Scientist: The target is a bacterial putative pre-16S rRNA nuclease: MGRALAIDYGRKRCGVAVTDPARIIASPLLTVPSGELEAFLREYIPQENVTDVIIGYPVTMNNLPSESVKYIDPFIARFRKIFPEIPLHLADERFTSQMALQTMIEGGVSKSGRRDKGMADRISASIILQSWLTGRENKNRN

The starting antibody Fv, with its heavy chain (HC) and light chain (LC) each numbered sequentially, is: VH: QVQLVQSGAEVKKPGASVKVSCKASGYTFKFFAAHWVRQAPGQGLEWMGYILAVNGETKYNEKFKGKATMTSDTSASTAYMELSSLRSDDTAVYYCARSSSHSSFYMAYWGQGTTVTVSS VL: DIVMTQSPSTLSASVGDRVTITCKASQSIIIFLAWYQQKPGKAPKLLISDASTLESGVPSRFSGSGSGTEFTLTISSLQPDDFATYFCQQDFLQIATFGQGTKLEIK

The predicted pose of the binder on its target:
């Protein structure tokens, strides 16, 4: 089974999380400048046998697009062109930043450490990925 | 093959500084954290911090803030760790390590270590 | 910060013995724990990630278990090559902390 990889896509930087090969747990991996994300994925995806990618997508109530879709949609289109055999799953990210902050508080990260935007981004990606894993487990249970 | 080759042993006087290098090969340097870990003689391992070249991110164990400075040269695939204002209790082996593929904090690949001795 | 406490500090055992080393975290780290082996004069070697996942090339006599705050490393039948120092390490929330180590000595 290949790894799953999640992206918390931002205008300036992206948080990345991945699973182990058996897809048991999601872990924060790194934060990359958005301009470096494609180069990272072109190397990482084949090297680490990533077979599913999940991207946070700002789904608004009643189909109103958020401002962030203007830079996420071009990336999605580019991704599908580069990696046509890899499923790209869209996931609701509206509460992941709040959940990432709560995760850091529960883990004992100091108030000044919680201002680390790079850390928050990759924890948000791991929350997206863990939620996706949990959703698939529920579908596989009868 | 992932390899990390560190600079050779150093003998320094108290008050001096030292800069240890860690040359990486077999992977794209900027995409993986380079960690530094200290081991004093007969003691355990202490995580000092990391540098991630792709975004310039550094993070230090609070114990080593102001003592250690981590830098890198991406074109040379080399990480550096500089220790300032050396004291005799800075005598230790200093390792560089590359993160694992699925977590930036499991240290899957290690350099051979650099012994720094501080004595008068 | 999360404190990692290993026990015992030193363990004497014979070839063929089953040994267990314990690592306790001051708060839950879920399964975000690794085990390392270090022989004198050598760099540490990663044995186990995510509490129980054996790294490539690690003999099957090594196993890890646990979650939350308590974790164990078990060697089912000691070999001469296994006498070394063992460290646990947490990576919860991207802060690395090692335990103080457990020295496994020949009896």
């Amino acid at each position: 089974m290949g790894r799953a990889l999640a992206i918390d896509y931002g205008r300036k930087r992206c948080g990345v999380a991945v699973t182990d090969p058996a897809r048991i747990i999601a872990s924060p991996l790194l934060t990359v400048p958005s301009g470096e994300l494609e180069a990272f994925l072109r190397e990482y995806i084949p090297q680490e046998n990533v077979t599913d990618v999940i991207i946070g997508y700002p789904v608004t109530m009643n189909n109103l697009p958020s401002e962030s879709v203007k830079y996420i949609d071009p990336f999605i289109a580019r991704f599908r062109k580069i990696f046509p055999e890899i499923p790209l799953h869209l996931a609701d990210e509206r509460f992941t930043s709040q959940m990432a902050l709560q995760t850091m508080i529960e883990g004992g990260v100091s108030k000044s450490g919680r201002r680390d935007k790079g850390m928050a981004d990759r924890i948000s990606a791991s929350i997206i990925l863990q939620s996706w894993l949990t959703g698939r487990e529920n579908k596989n249970r009868n | 093959q992932v390899q990390l080759v560190q600079s050779g042993a150093e003998v320094k006087k108290p008050g001096a500084s030292v800069k240890v290098s860690c040359k990486a090969s077999g992977y794209t340097f900027k995409f993986f954290a380079a960690h530094w870990v200290r081991q004093a003689p007969g003691q355990g391992l202490e995580w000092m911090g990391y540098i991630l070249a792709v975004n310039g991110e550094t993070k230090y164990n609070e114990k080593f803030k102001g003592k250690a400075t981590m830098t890198s040269d991406t074109s040379a695939s080399t990480a550096y760790m500089e220790l300032s204002s050396l004291r005799s209790d800075d005598t230790a082996v200093y390792y560089c390590a590359r993160s694992s593929s699925h977590s930036s904090f499991y240290m899957a690949y290690w350099g051979q270590g650099t012994t720094v001795t501080v004595s008068s | 910060d999360i404190v990692m406490t290993q026990s015992p500090s030193t363990l004497s055992a014979s070839v063929g013995d089953r040994v267990t080393i314990t690592c306790k975290a001051s708060q839950s780290i879920i399964i975000f724990l690794a085990w390392y082996q270090q022989k004198p004069g050598k760099a540490p070697k990663l044995l186990i990630s995510d509490a129980s996942t054996l790294e490539s090339g690690v003999p099957s006599r090594f196993s890890g278990s646990g979650s939350g705050t308590e974790f164990t490393l078990t060697i089912s039948s000691l070999q001469p090559d296994d006498f070394a120092t063992y460290f646990c390490q947490q990576d919860f929330l991207q802060i690395a902390t090692f335990g103080q180590g457990t020295k496994l000595e020949i009896k």

Colleague: All structures and effects on binding here are inferred by computation, not measured.

Scientist: What happens with HC K59L?

Colleague: This CDR-H2 lysine only grazes target M119. With leucine, the modelled interface deteriorates sharply, and the antibody can't be placed reliably. So light a contact doesn't explain that, though the lysine's charge may help offset the closeness of two acids, HC E57 and target D116.

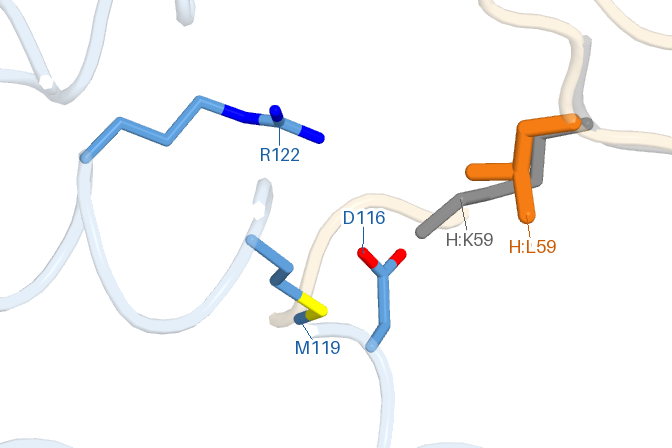
HC K59L is overlaid on the earlier pose, with the old side chain gray, the new one orange, and target D116, M119 and R122 blue. In every panel, a dashed line is a polar contact in that particular model; the description keeps to bonds found in a majority of the models.

Scientist: And HC N55D, in the same loop?

Colleague: The asparagine hydrogen-bonds to the backbone of target T31 and rests against P33. The modelled interface deteriorates badly, leaving no trustworthy pose. Aspartate is similar in shape, but it adds a charge and lacks the amide's hydrogen-bond donor, which that backbone probably needs.

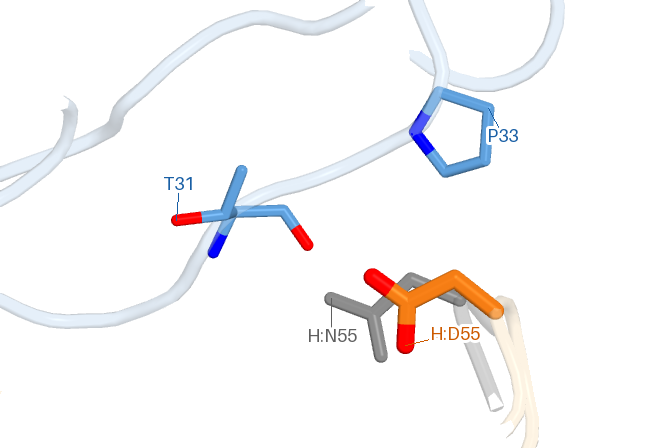
HC N55D is overlaid on the earlier pose beside target T31 and P33.

Scientist: What about LC Q94W?

Colleague: This CDR-L3 glutamine lies against target R122 and hydrogen-bonds to it. Tryptophan brings a large deterioration in the modelled interface, and its contacts are uncertain. A bulky, rigid ring probably can't reproduce the slender amide's fit against the arginine.

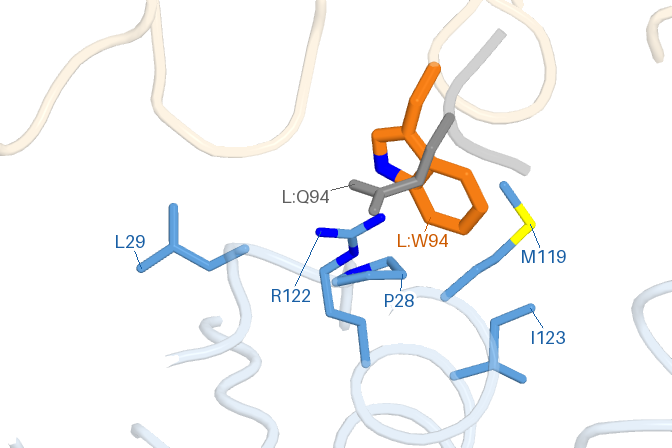
LC Q94W is shown with target P28, L29, M119, R122 and I123.

Scientist: How does HC K59Y fare?

Colleague: It replaces the same lysine at the edge of target M119. The modelled interface deteriorates severely, with no dependable pose. Aliphatic and aromatic replacements both do poorly, which suggests that lysine's charge or flexibility matters.

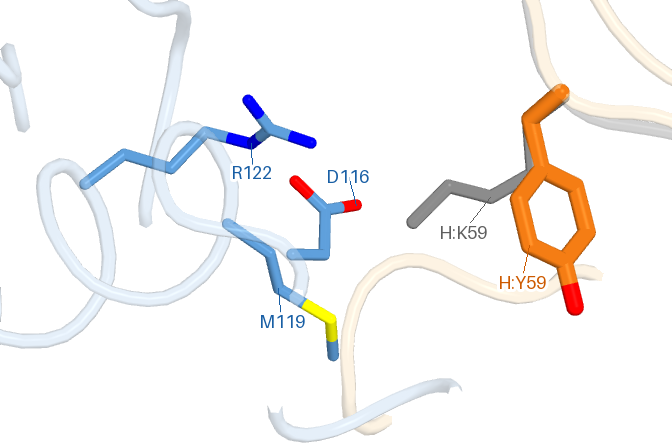
HC K59Y is overlaid on the earlier pose near target D116, M119 and R122.

Scientist: What does LC F32H do?

Colleague: The phenylalanine, in CDR-L1, brushes target I25, A26 and S27. The modelled interface improves, making this the best design so far. Histidine lightly touches I25 and S27, while LC Q27 loses its hydrogen bond to the backbone of target G107. The contacts don't explain the gain, though a smaller, more polar ring may suit this partly polar strand.

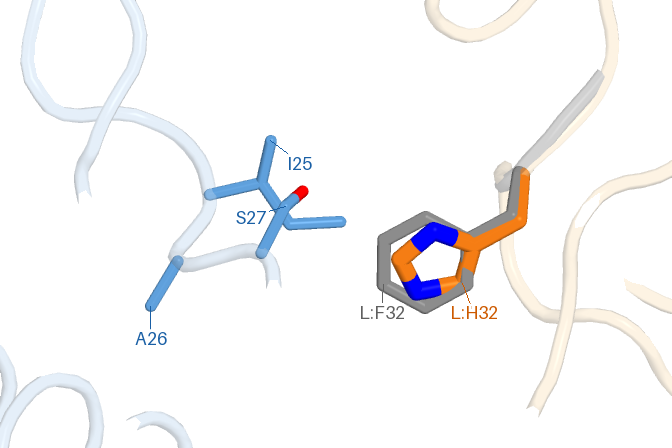
LC F32H is shown beside target I25, A26 and S27.

Scientist: With that histidine carried forward, what about HC F31L?

Colleague: This CDR-H1 ring sits against A39 and F40 on a target helix. Leucine makes the modelled interface deteriorate greatly, and the pose becomes unreliable. Hydrophobicity alone seems insufficient, so the helix may need the broad aromatic face.

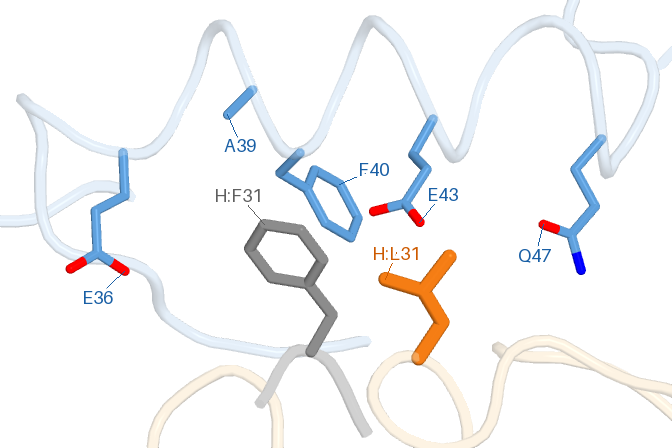
HC F31L is shown with target E36, A39, F40, E43 and Q47.

Scientist: And HC S101R, in CDR-H3?

Colleague: The serine contacts and hydrogen-bonds to target E48, and its backbone bonds to Y44. The modelled interface holds about level, so serine stays. Arginine forms a salt bridge with E48 but approaches the positive target R3. The pose shifts, drawing HC V54 and N55 off target P33 and LC I31 off target I25. Those costs plausibly cancel the gain.

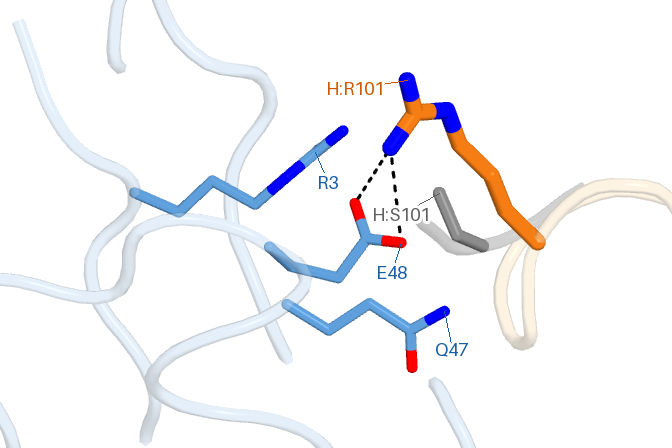
HC S101R is shown with target R3, Q47 and E48.

Scientist: What about the opposite charge, HC S101D?

Colleague: It replaces that same serine, bonded to target Y44 and E48. Here the modelled interface deteriorates steeply, and no clear placement emerges. Repulsion from E48 is the likely cause, consistent with neutral serine and positive arginine both being accepted.

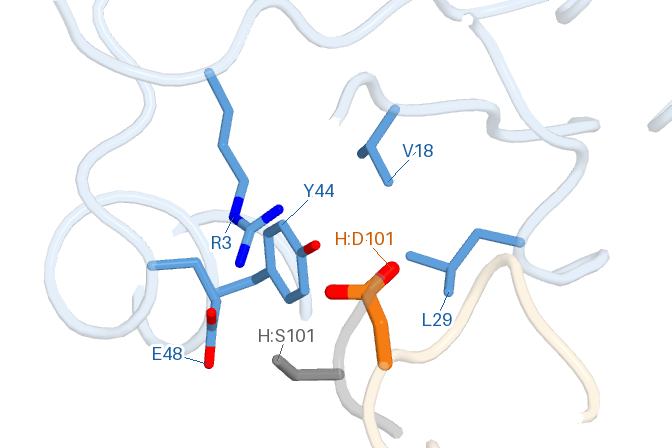
HC S101D is overlaid on the earlier pose near target R3, Y44 and E48.

Scientist: How does the trial of HC V54W go?

Colleague: This CDR-H2 valine nestles against target V32, P33 and E36. There is a large deterioration in the modelled interface, without a credible pose. Tryptophan is probably too big for the space.

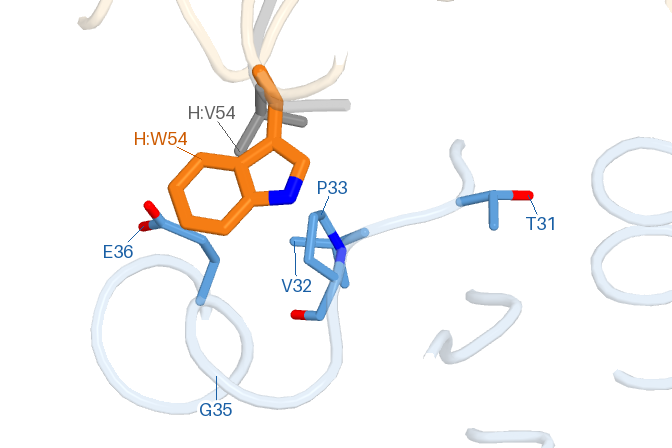
HC V54W is overlaid on the earlier pose near target V32, P33 and E36.

Scientist: And LC L93H?

Colleague: The leucine, in CDR-L3, lies against target T103, G107 and V109. The modelled interface comes out about even, and the change isn't kept. Histidine finds no lasting contact, and the pose shifts, again loosening the hold on target P33 and I25. The contacts don't explain why those losses cost so little.

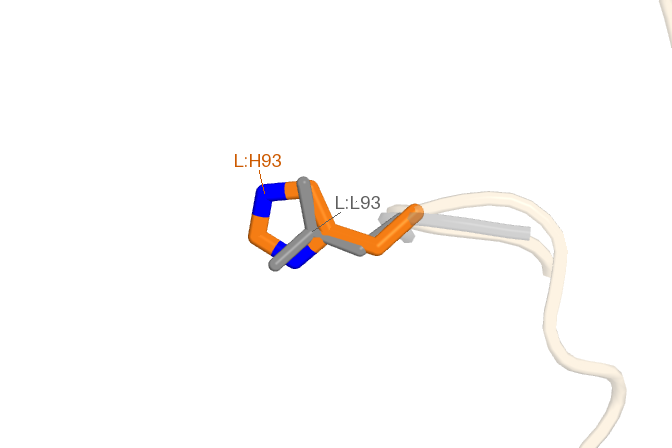
LC L93H is shown with the old binder overlaid on the new pose.

Scientist: What does HC V54Q give?

Colleague: This is again the valine against target V32, P33 and E36. The modelled interface deteriorates heavily, and the placement is uncertain. Glutamine and tryptophan differ chemically but both reach farther than valine, so the site seems to need a compact side chain.

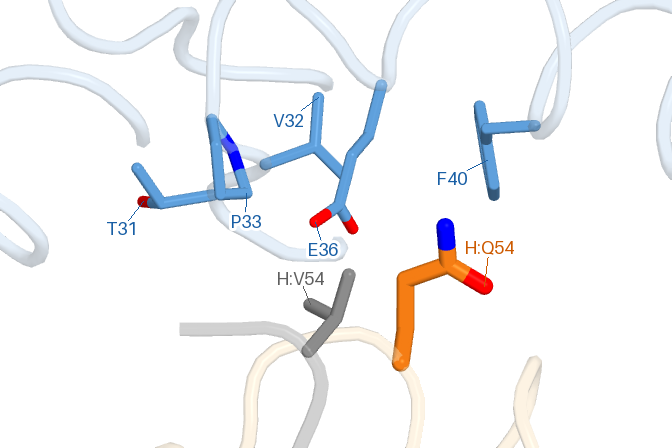
HC V54Q is shown with target T31, V32, P33, E36 and F40.

Scientist: What about LC I31R?

Colleague: This CDR-L1 isoleucine leans on target I25. With arginine the modelled interface improves, and this becomes the best design so far. The side chain now lies against target I24. Elsewhere, LC H32 settles against target S27 and LC Q94 against M119, although LC D50 comes near the like-charged target D20. Arginine's long stem may suit I24, and its charge may ease that repulsion, though no salt bridge appears.

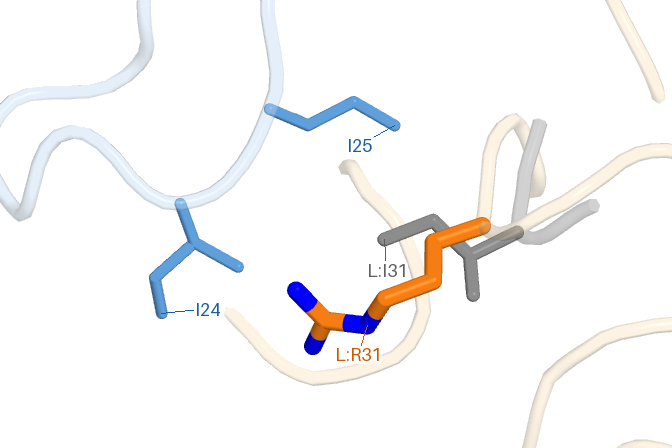
LC I31R is shown beside target I24 and I25.

Scientist: Keeping both LC changes, what does HC S104L do?

Colleague: In this design the CDR-H3 serine only skims target P28 and L29. The modelled interface improves, so leucine joins the best design so far. Its backbone hydrogen-bonds to that of target P28, and it rests against R122. LC Q94 gains a bond to the backbone of target M119, while HC H102 loses its packing with target R3, and LC H32 with S27. Leucine probably fills space beside R122 and steadies the loop.

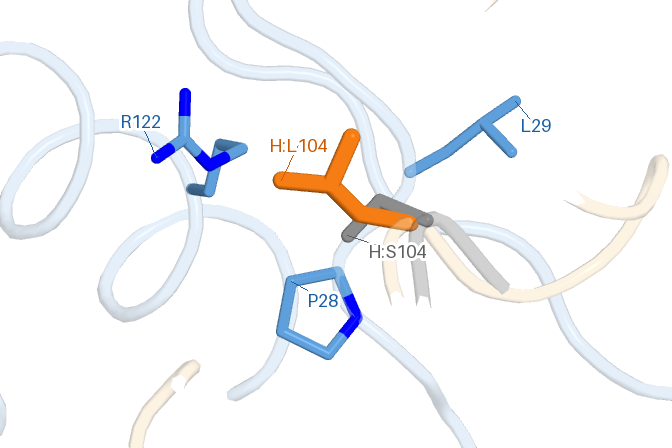
HC S104L is shown with target P28, L29 and R122.

Scientist: And HC L52Y?

Colleague: This CDR-H2 leucine makes only glancing contact with target L30 and T31. The modelled interface deteriorates. Tyrosine meets L30 and hydrogen-bonds to the backbone of target L29, but LC Q94 loses its bond to target M119. The larger ring may make its own contacts at the expense of the surrounding fit.

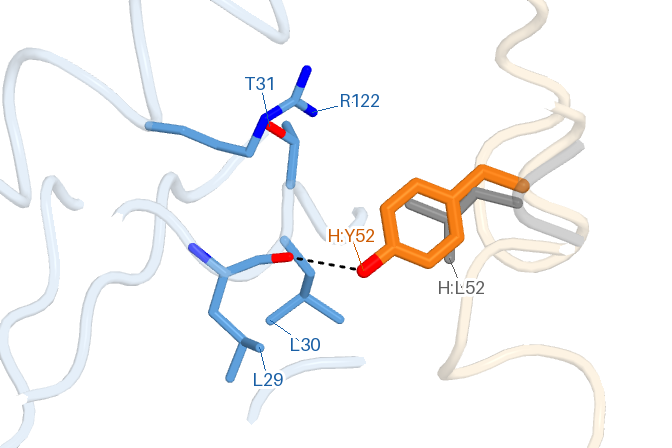
HC L52Y is shown with target L29, L30, T31 and R122.

Scientist: How about HC S103A?

Colleague: This CDR-H3 serine lightly touches target S27, P28 and L29. The modelled interface is essentially unchanged, and serine stays. Alanine makes the same faint contacts, suggesting that the hydroxyl adds little. The bond from LC Q94 to target M119 goes here too, so its loss alone is unlikely to explain the tyrosine result.

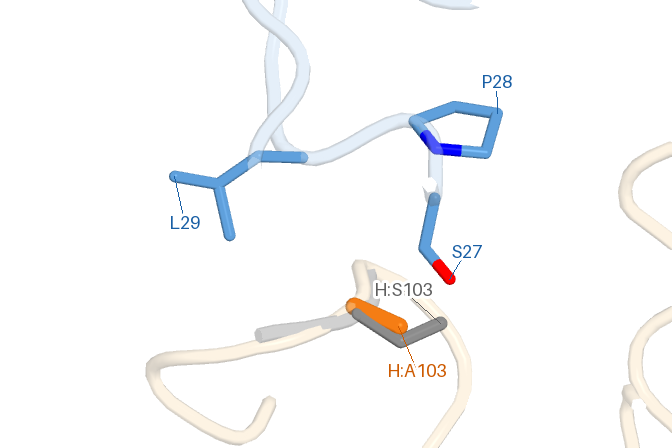
HC S103A is shown beside target S27, P28 and L29.

Scientist: What happens with HC S100R?

Colleague: This serine, also in CDR-H3, just reaches target L29. The change makes the modelled interface deteriorate sharply. Arginine finds no steady partner, HC L104 loses its hold on target P28 and R122, and LC H32 comes away from target I25. A long, charged side chain probably disturbs how the loop sits.

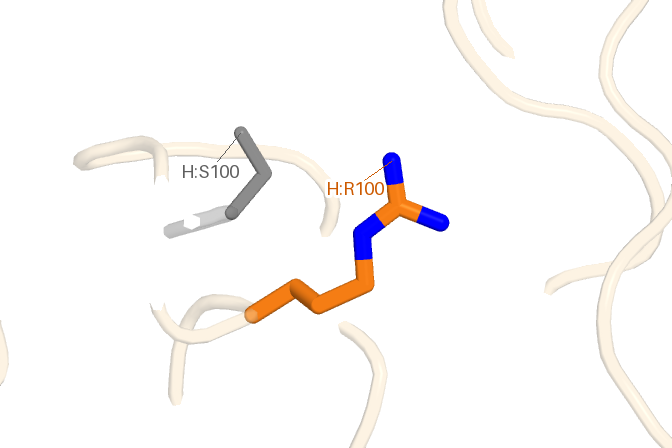
HC S100R is shown in close-up.

Scientist: And HC S103N?

Colleague: That is the serine grazing target S27, P28 and L29. The modelled interface stays much the same, so the change isn't adopted. Asparagine sits more firmly against S27 without evident benefit. Taken with alanine, that suggests a position tolerant of small side chains.

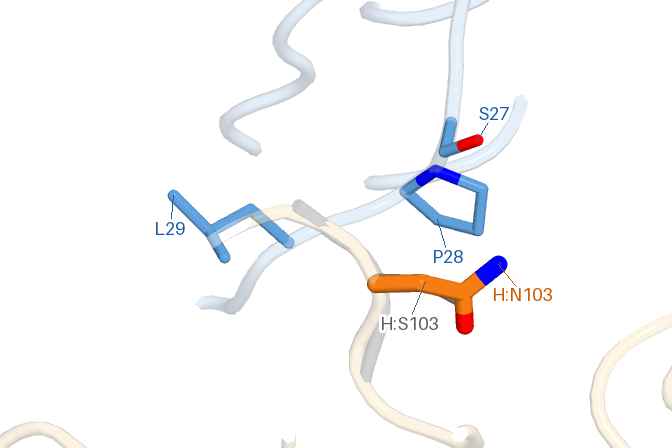
HC S103N is shown beside target S27, P28 and L29.

Scientist: Which design is best overall?

Colleague: The variant with LC F32H, LC I31R and HC S104L. Its modelled interface is confidently placed and greatly improved over the start: VH: QVQLVQSGAEVKKPGASVKVSCKASGYTFKFFAAHWVRQAPGQGLEWMGYILAVNGETKYNEKFKGKATMTSDTSASTAYMELSSLRSDDTAVYYCARSSSHSLFYMAYWGQGTTVTVSS VL: DIVMTQSPSTLSASVGDRVTITCKASQSIIRHLAWYQQKPGKAPKLLISDASTLESGVPSRFSGSGSGTEFTLTISSLQPDDFATYFCQQDFLQIATFGQGTKLEIK

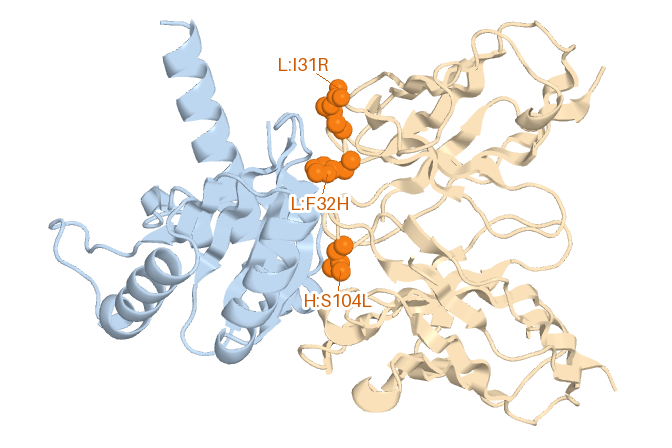
The whole final complex shows the target in pale blue and the binder in pale orange, with side chains that differ from the start as orange spheres.

Scientist: So what does this target want from a binder?

Colleague: Along the target's E36 to E48 helix, the predictions favor aromatic HC F31, compact HC V54 and a hydrogen-bonding HC S101, with HC K30 pairing with target E36 and HC T28 with E43. On the target's strands, they favor backbone hydrogen bonds, from HC N55 to T31 and from HC L104 to P28. Target R122 is a hub, met by the polar groups of HC Y50, HC E57 and LC Q94 and by hydrophobic HC L104. Near target I24 and I25, arginine at LC 31 and histidine at LC 32 are preferred.

The predictions argue against acids at HC 55 and 101, longer or bulkier side chains at HC 52, 54 and 100 or LC 94, and leucine at HC 31. They also favor keeping HC K59, light as its contact is. HC 103 and LC 93 tolerate the changes tried, with no predicted gain.